# Minibinder substitutions against YhcF

Target, the GntR-family DNA-binding transcriptional regulator YhcF from Actinomycetes (possibly a single domain): MRFVVDPARAEPLHEQIARQVRAAFEAGELRQGERLPPARELADALDVNMHTVLRGYQSLRDLGLVELRRGAGARIRTDARPVGVRLHELVDELRAEGARLGVSRADLARMVAGAEPPRP

Starting design, an 86-residue minibinder: MESIEELFEKAIDAFEKGDLDAYKELAEEIKERLKKEGKKTAREILEYLDEKYEGDELAYMVAFEIIQDDYEEEFEEYFREKRRRR

Modelled complex:
Amino acid sequence: MRFVVDPARAEPLHEQIARQVRAAFEAGELRQGERLPPARELADALDVNMHTVLRGYQSLRDLGLVELRRGAGARIRTDARPVGVRLHELVDELRAEGARLGVSRADLARMVAGAEPPRP
Amino acid sequence: MESIEELFEKAIDAFEKGDLDAYKELAEEIKERLKKEGKKTAREILEYLDEKYEGDELAYMVAFEIIQDDYEEEFEEYFREKRRRR
Repeated sequence: MRFVVDPARAEPLHEQIARQVRAAFEAGELRQGERLPPARELADALDVNMHTVLRGYQSLRDLGLVELRRGAGARIRTDARPVGVRLHELVDELRAEGARLGVSRADLARMVAGAEPPRP
Repeated sequence: MESIEELFEKAIDAFEKGDLDAYKELAEEIKERLKKEGKKTAREILEYLDEKYEGDELAYMVAFEIIQDDYEEEFEEYFREKRRRR
């Protein structure tokens, strides 16, 4: 697994790092429970400030992909799932809630797309 | 009055547990101490982290969130120095 950053891109460096970790997990190159590189080591390898790497790791923690524990560093959560699986679960939950509230699947689709639902 | 290190320890613990209300209160207390004591205290926190928490990304992340907004230059200089020496 290899990380690179490009300061000339519009995407902030910490987002470039987070994106590559997500992609590696989706591709199976990083597994559940696997440790990420220590932030100081990755920062040295990429020639970036350590706080840039930590911001990337924080973004991954906020998404539920990575956990940080005192003294244990950063690792892929053991309950992390590929985005496609998680997305399908969220869609199922949305459909169930819509059924409870009387909102049709068509209306749910419009809400996801950013349109206001039609009013009867 | 608690030391800055004791407040920081509590903030790390609250952040780890996901207790956002406690974390925000502790973070504000630390920021108020920094306003009174300035750059010297920001640097002392960073040195404390290196001495006690080397390799603890959670502790560094908490420090960055609390101190960086007001002392970004000190953060940048400190870690630049550490990179060049190591």

The site on the target includes a helical face bearing Met50, His51, Leu54, Arg55, Gln58 and Arg61. It is flanked by Ala39, Arg40, Asp44 and Asp47, and by a strand and loop running from Leu68 to Gly71. The binder lays helix 4 across this face, with helices 1 and 3 reaching target Arg70 and helix 5 reaching target His51 and Asp47.

All structures and binding outcomes here come from computational prediction, not measurement. Each variant is built on, and compared with, the working design, the best one so far.

## E57D

Predicted affinity for the E57D variant goes up. In binder helix 4, Glu57 hydrogen-bonds to the backbone of target Ala39 and packs against Ala39 and Leu54. Asp57 keeps all of this and also touches target Pro38. The shorter side chain probably fits more snugly against this stretch of backbone. E57D enters the working design.

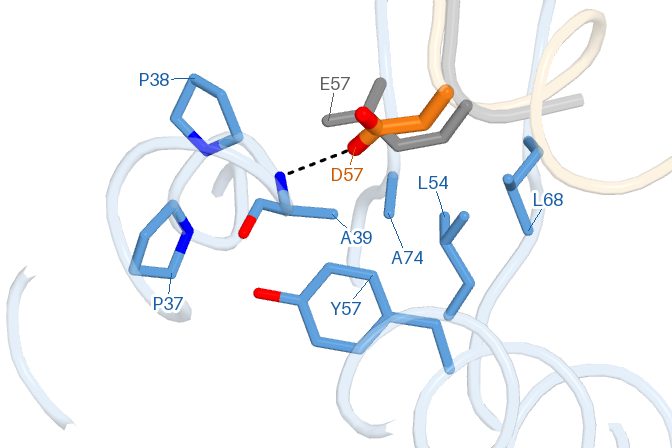
E57D near target Pro38, Ala39 and Leu54, with the old side chain gray, the new one orange and target residues blue. These views use one predicted model apiece and draw its polar contacts as dashes; the text counts only contacts that most of the models share.

## D56L

The predicted outcome of D56L for engagement of the target is a loss. Asp56, in the binder loop before helix 4, lies against target Arg70 and hydrogen-bonds to the backbone of Gly71. Leucine keeps the packing but has no polar group to make that bond, which likely accounts for the decline. Asp56 stays.

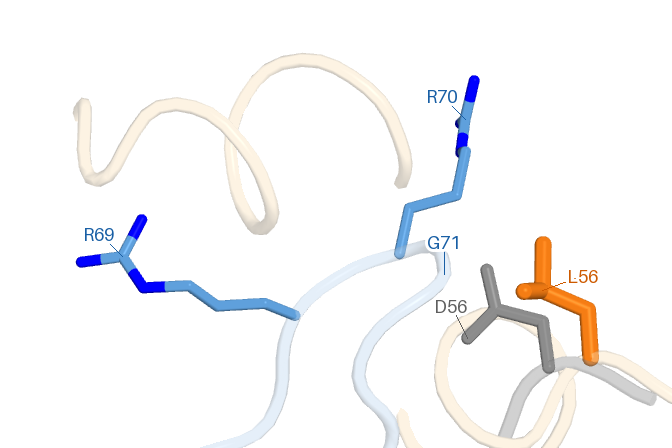
D56L beside target Arg69, Arg70 and Gly71.

## D56R

If D56R goes ahead, the working design is expected to remain the better binder. The model cannot place this variant reliably, so there are no new contacts to compare. Arginine removes the carboxylate that meets target Gly71 and would bring positive charge near target Arg70. Both replacements suggest a preference for a small hydrogen-bond acceptor, and Asp56 is kept.

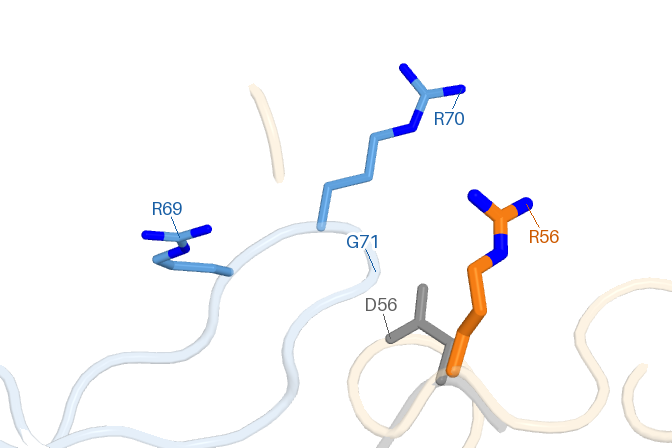
D56R with target Arg69, Arg70 and Gly71.

## E72V

E72V is annotated as affinity-neutral in the prediction. Glu72, in binder helix 5, packs and hydrogen-bonds with target His51, whereas valine only grazes it. Elsewhere, binder Tyr60 gains a hydrogen bond to target Arg40. Either this offsets the loss or the original bond contributes little. Glu72 remains.

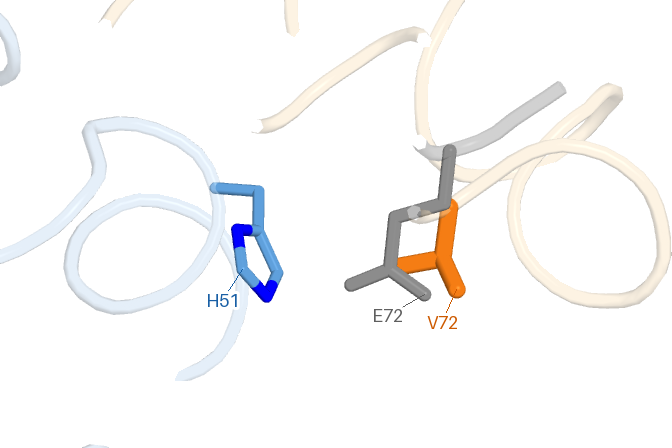
E72V next to target His51.

## R86P

Our model suggests that R86P has little effect on recognition of the target. Neither arginine nor proline makes a lasting contact from the binder's C-terminus. Binder Phe75 gains packing against target Leu54, with no evident benefit. The substitution is not adopted.

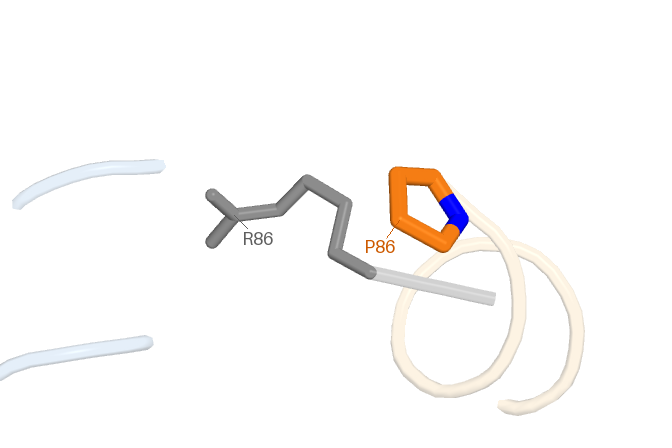
R86P, with the old binder overlaid on the new pose and no target residue near enough to draw.

## I45V

Computed against the working design, I45V is flat for binding. This position in binder helix 3 has no persistent contact with the target as either residue, so trimming a methyl group plausibly goes unnoticed at the interface. Ile45 stays.

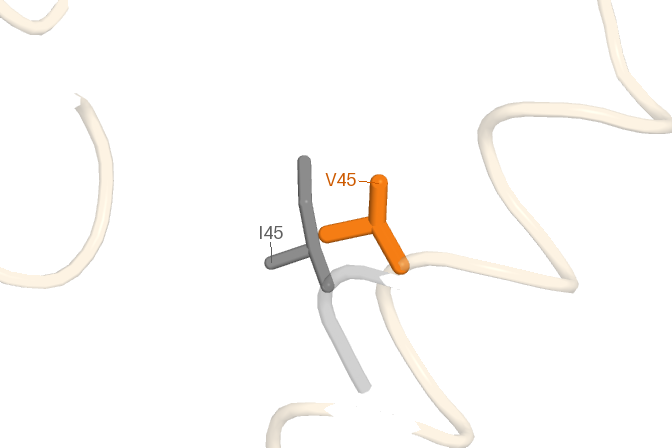
I45V, with no target residue close enough to show.

## R83I

Predicted affinity for the R83I variant stays about the same. Arg83, in binder helix 5, forms salt bridges with target Asp44 and Asp47, while isoleucine only packs against Asp44. Binder Tyr60 gains a hydrogen bond to target Arg40, and binder Arg86 moves near that same positive residue. The salt bridges seem dispensable, perhaps because water competes for charges at the edge of an interface. Arg83 is retained.

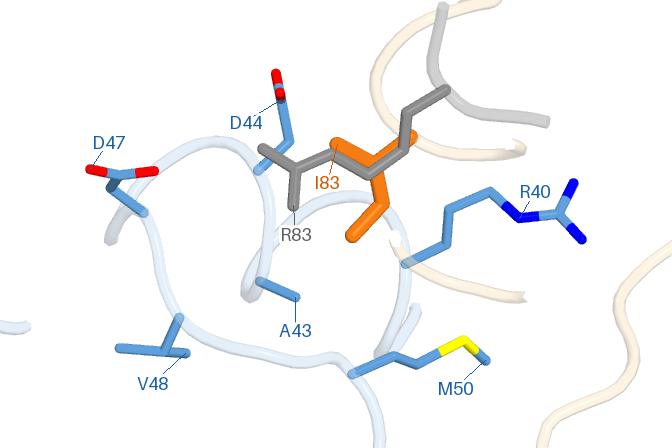
R83I among target Arg40, Asp44 and Asp47.

## R86H

For R86H, the modelled outcome for engagement of the target is essentially no change. Histidine, like the arginine it replaces, finds no stable partner on the target. As with proline, the binder's last residue appears to matter little, and Arg86 stays.

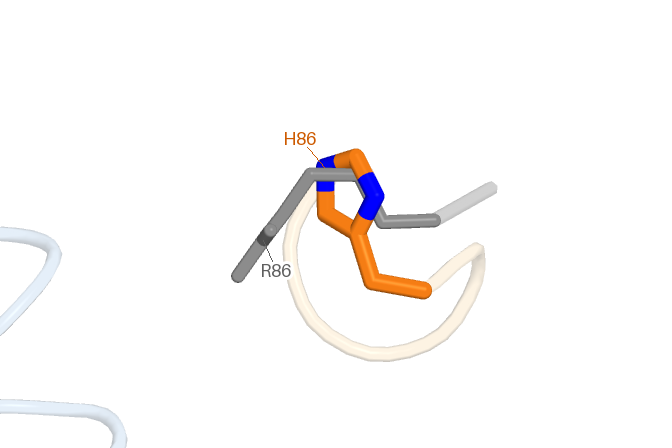
R86H, with the old binder superposed on the new pose and no target residue within drawing range.

## G55E

With G55E, the working design is predicted to be outperformed as a binder by a wide margin. Gly55, in the binder loop before helix 4, has no side chain and no regular contact. Glu55 reaches target Arg40 and forms a salt bridge, the likeliest source of the gain.

Other contacts shift too. Binder Glu65 pairs with target Arg61 as binder Phe15 loses its backbone hydrogen bond to that residue. Binder Phe75 packs on target Leu54, and binder Arg86 approaches the like charge of target Arg40. G55E joins E57D in the working design.

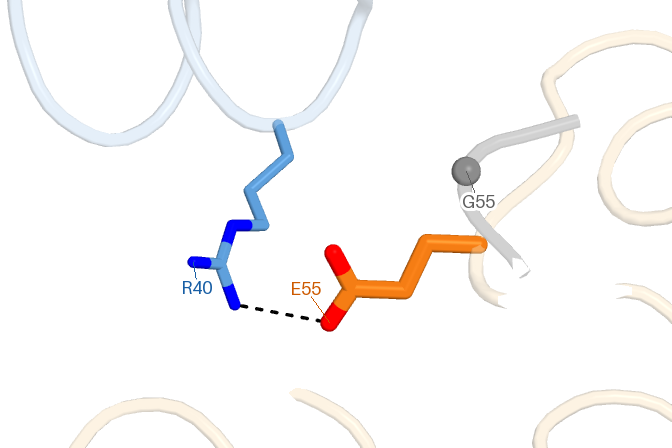
G55E beside target Arg40.

## M61Y

The computed annotation for M61Y is strongly affinity-reducing. Met61, in binder helix 4, nestles among target Leu54, Tyr57, Gln58 and Leu68. Tyrosine keeps Gln58 and Leu68 and reaches Arg61, but gives up Leu54 and Tyr57. Binder Arg86 also loses touch with target Arg40. A rigid ring probably cannot follow this largely nonpolar hollow as flexible methionine does. Met61 is kept.

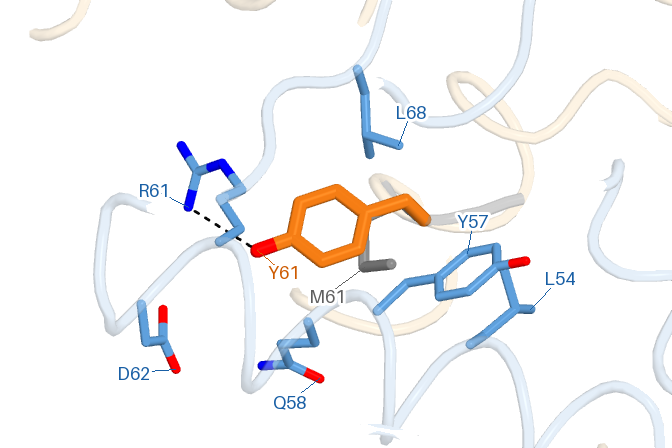
M61Y among target Leu54, Tyr57, Gln58, Arg61 and Leu68.

## E72L

Our model suggests that E72L hinders recognition of the target. In the current design, binder Glu72 simply packs against target His51, and so does leucine, so the local contact does not explain the result.

The differences lie elsewhere. Binder Tyr60, Phe64 and Glu65 lose contacts with target Leu54, Gln58 and Arg61, respectively, while binder Phe15, Asp57 and Glu76 gain contacts with target Arg61, Leu54 and Asn49. Helix 4 may be seated less well. Valine was tolerated on an earlier design, so nonpolar character alone may not be the problem. Glu72 stays.

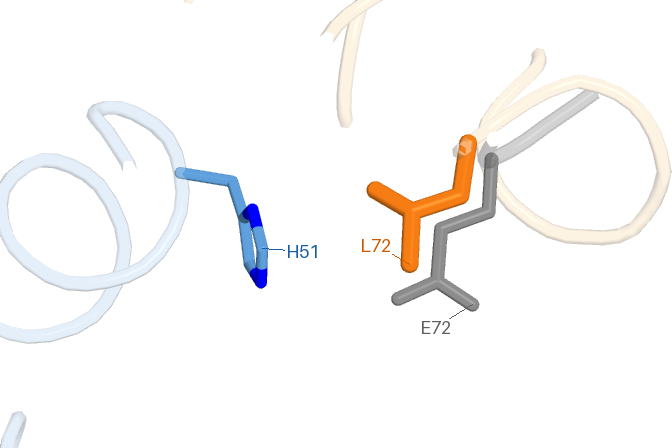
E72L near target His51, with the old binder laid over the new pose.

## Y53W

Against the working design, Y53W computes as sharply negative for binding. Tyr53, in binder helix 3, packs on target Arg70, a pairing that suits an aromatic ring. Tryptophan hardly reaches that arginine. Binder Met61, Phe64 and Glu65 also lose contacts with target Leu54, Gln58 and Arg61, respectively, suggesting that the larger ring disturbs the whole fit. Tyr53 remains.

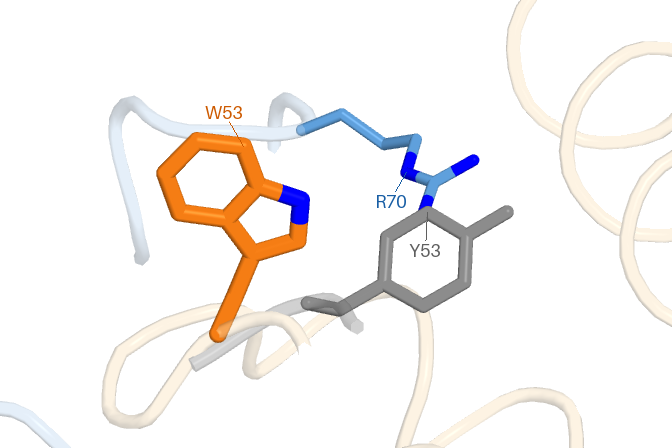
Y53W by target Arg70, with the old binder aligned onto the new pose.

## E16D

Predicted affinity rises for the E16D variant. In the working design, Glu16 of binder helix 1 packs against target Arg70 and forms a salt bridge with it. Asp16 keeps the packing but hydrogen-bonds to the backbone of Arg70 instead. Glu16 made such a bond in the starting design, so the shorter, less flexible side chain may simply hold it more readily. E16D is carried forward with E57D and G55E.

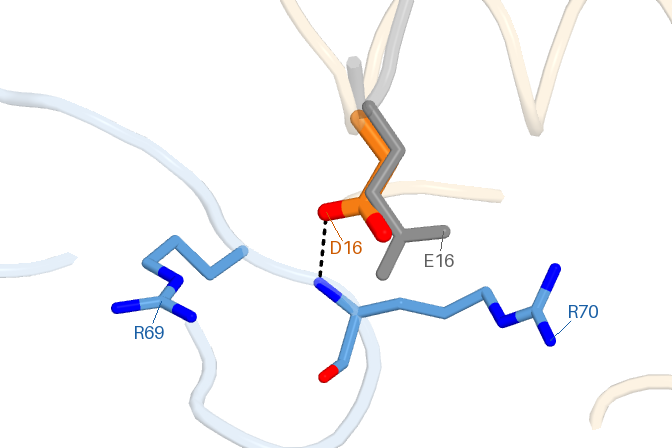
E16D alongside target Arg69 and Arg70.

## F64W

The predicted outcome of F64W for engagement of the target is a large loss. Phe64, in binder helix 4, rests on target His51, Leu54, Arg55 and Gln58. Tryptophan retains only His51 and Arg55. Binder Met61 also leaves target Leu54, and binder Arg83 loses its hydrogen bond to the backbone of target Ala43. The bulkier ring likely props the helices apart. Phe64 stays.

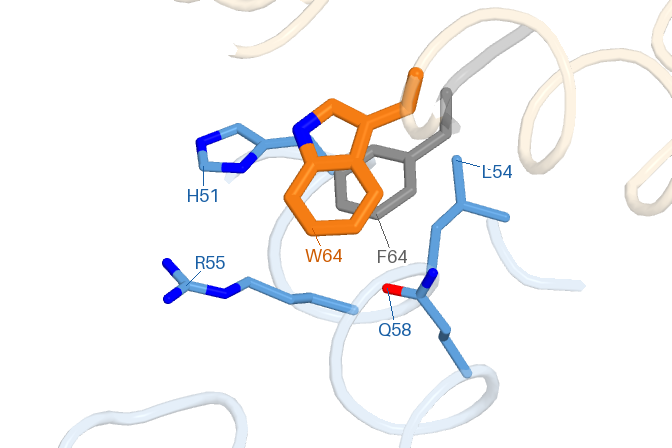
F64W against target His51, Leu54, Arg55 and Gln58.

## R83K

If R83K goes ahead, the working design is expected to be roughly matched as a binder. Binder Arg83 now hydrogen-bonds to the backbones of target Ala43 and Val48 and forms salt bridges with Asp44 and Asp47. Lysine keeps only the Asp47 bridge. As with isoleucine, this polar network appears to count for less than its extent suggests. Arg83 is left in place.

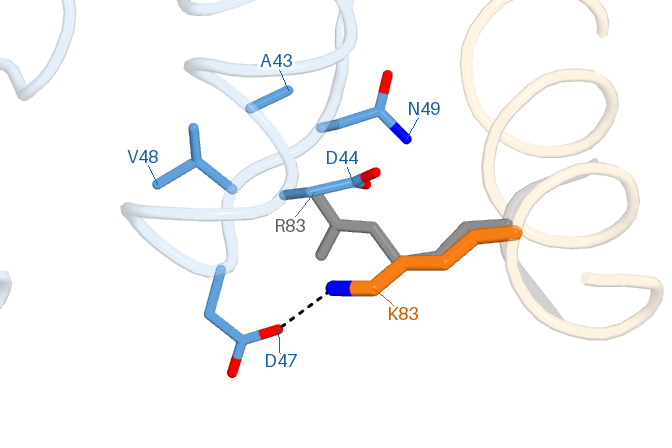
R83K near target Ala43, Asp44, Asp47 and Val48.

## F75Y

F75Y is annotated by the model as markedly affinity-reducing. Phe75, in binder helix 5, packs against target His51 and Leu54, but tyrosine touches only His51. Binder Tyr60 also loses target Leu54, and binder Arg83 loses contacts with target Ala43 and Asp47. The added hydroxyl may be too bulky or too polar for this spot. Phe75 is retained.

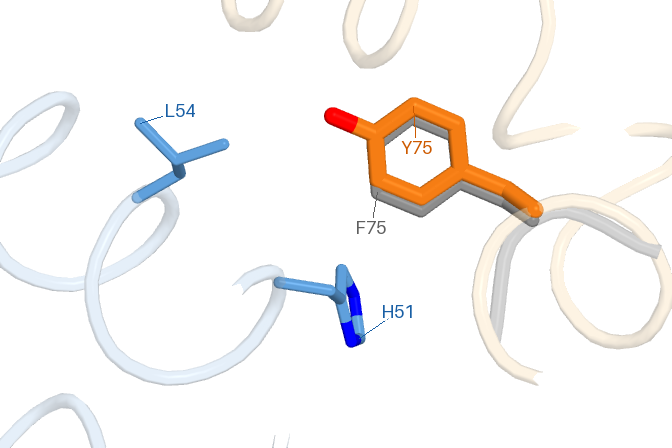
F75Y beside target His51 and Leu54.

## The resulting design

The best design overall carries E16D, G55E and E57D: MESIEELFEKAIDAFDKGDLDAYKELAEEIKERLKKEGKKTAREILEYLDEKYEEDDLAYMVAFEIIQDDYEEEFEEYFREKRRRR

It is predicted to bind far better than the starting design, and its interface is modelled with confidence.

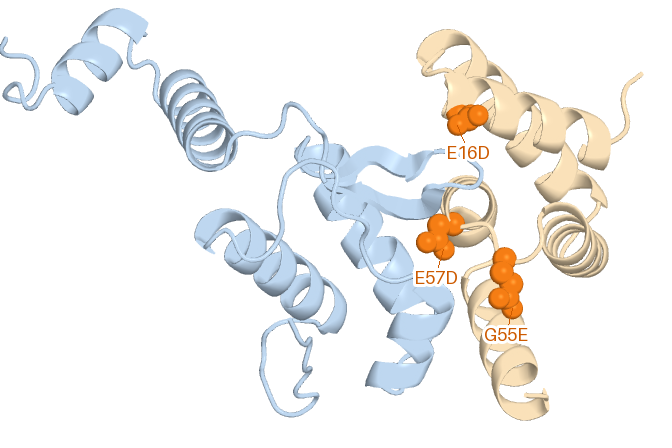
The whole final complex, with the target pale blue, the binder pale orange and side chains that differ from the start as orange spheres.

## What the target wants

The predictions favor a closely fitted nonpolar center around target Leu54, made by binder Tyr60, Met61, Phe64 and Phe75, with Leu58 against target Leu68 and Phe79 against target Met50. Binder Tyr53 supplies a ring for target Arg70. Larger aromatics at binder positions 53, 61, 64 and 75 are best avoided, since each one tried brings a steep predicted loss.

Around that center, the predictions favor acidic side chains. Binder Glu55 pairs with target Arg40, and short aspartates at binder positions 16, 56 and 57 hydrogen-bond to the target backbone at Arg70, Gly71 and Ala39, respectively. Leucine or arginine at binder position 56 is disfavored, as is leucine at 72. Binder positions 45, 83 and 86 tolerate the substitutions tried, with no predicted gain.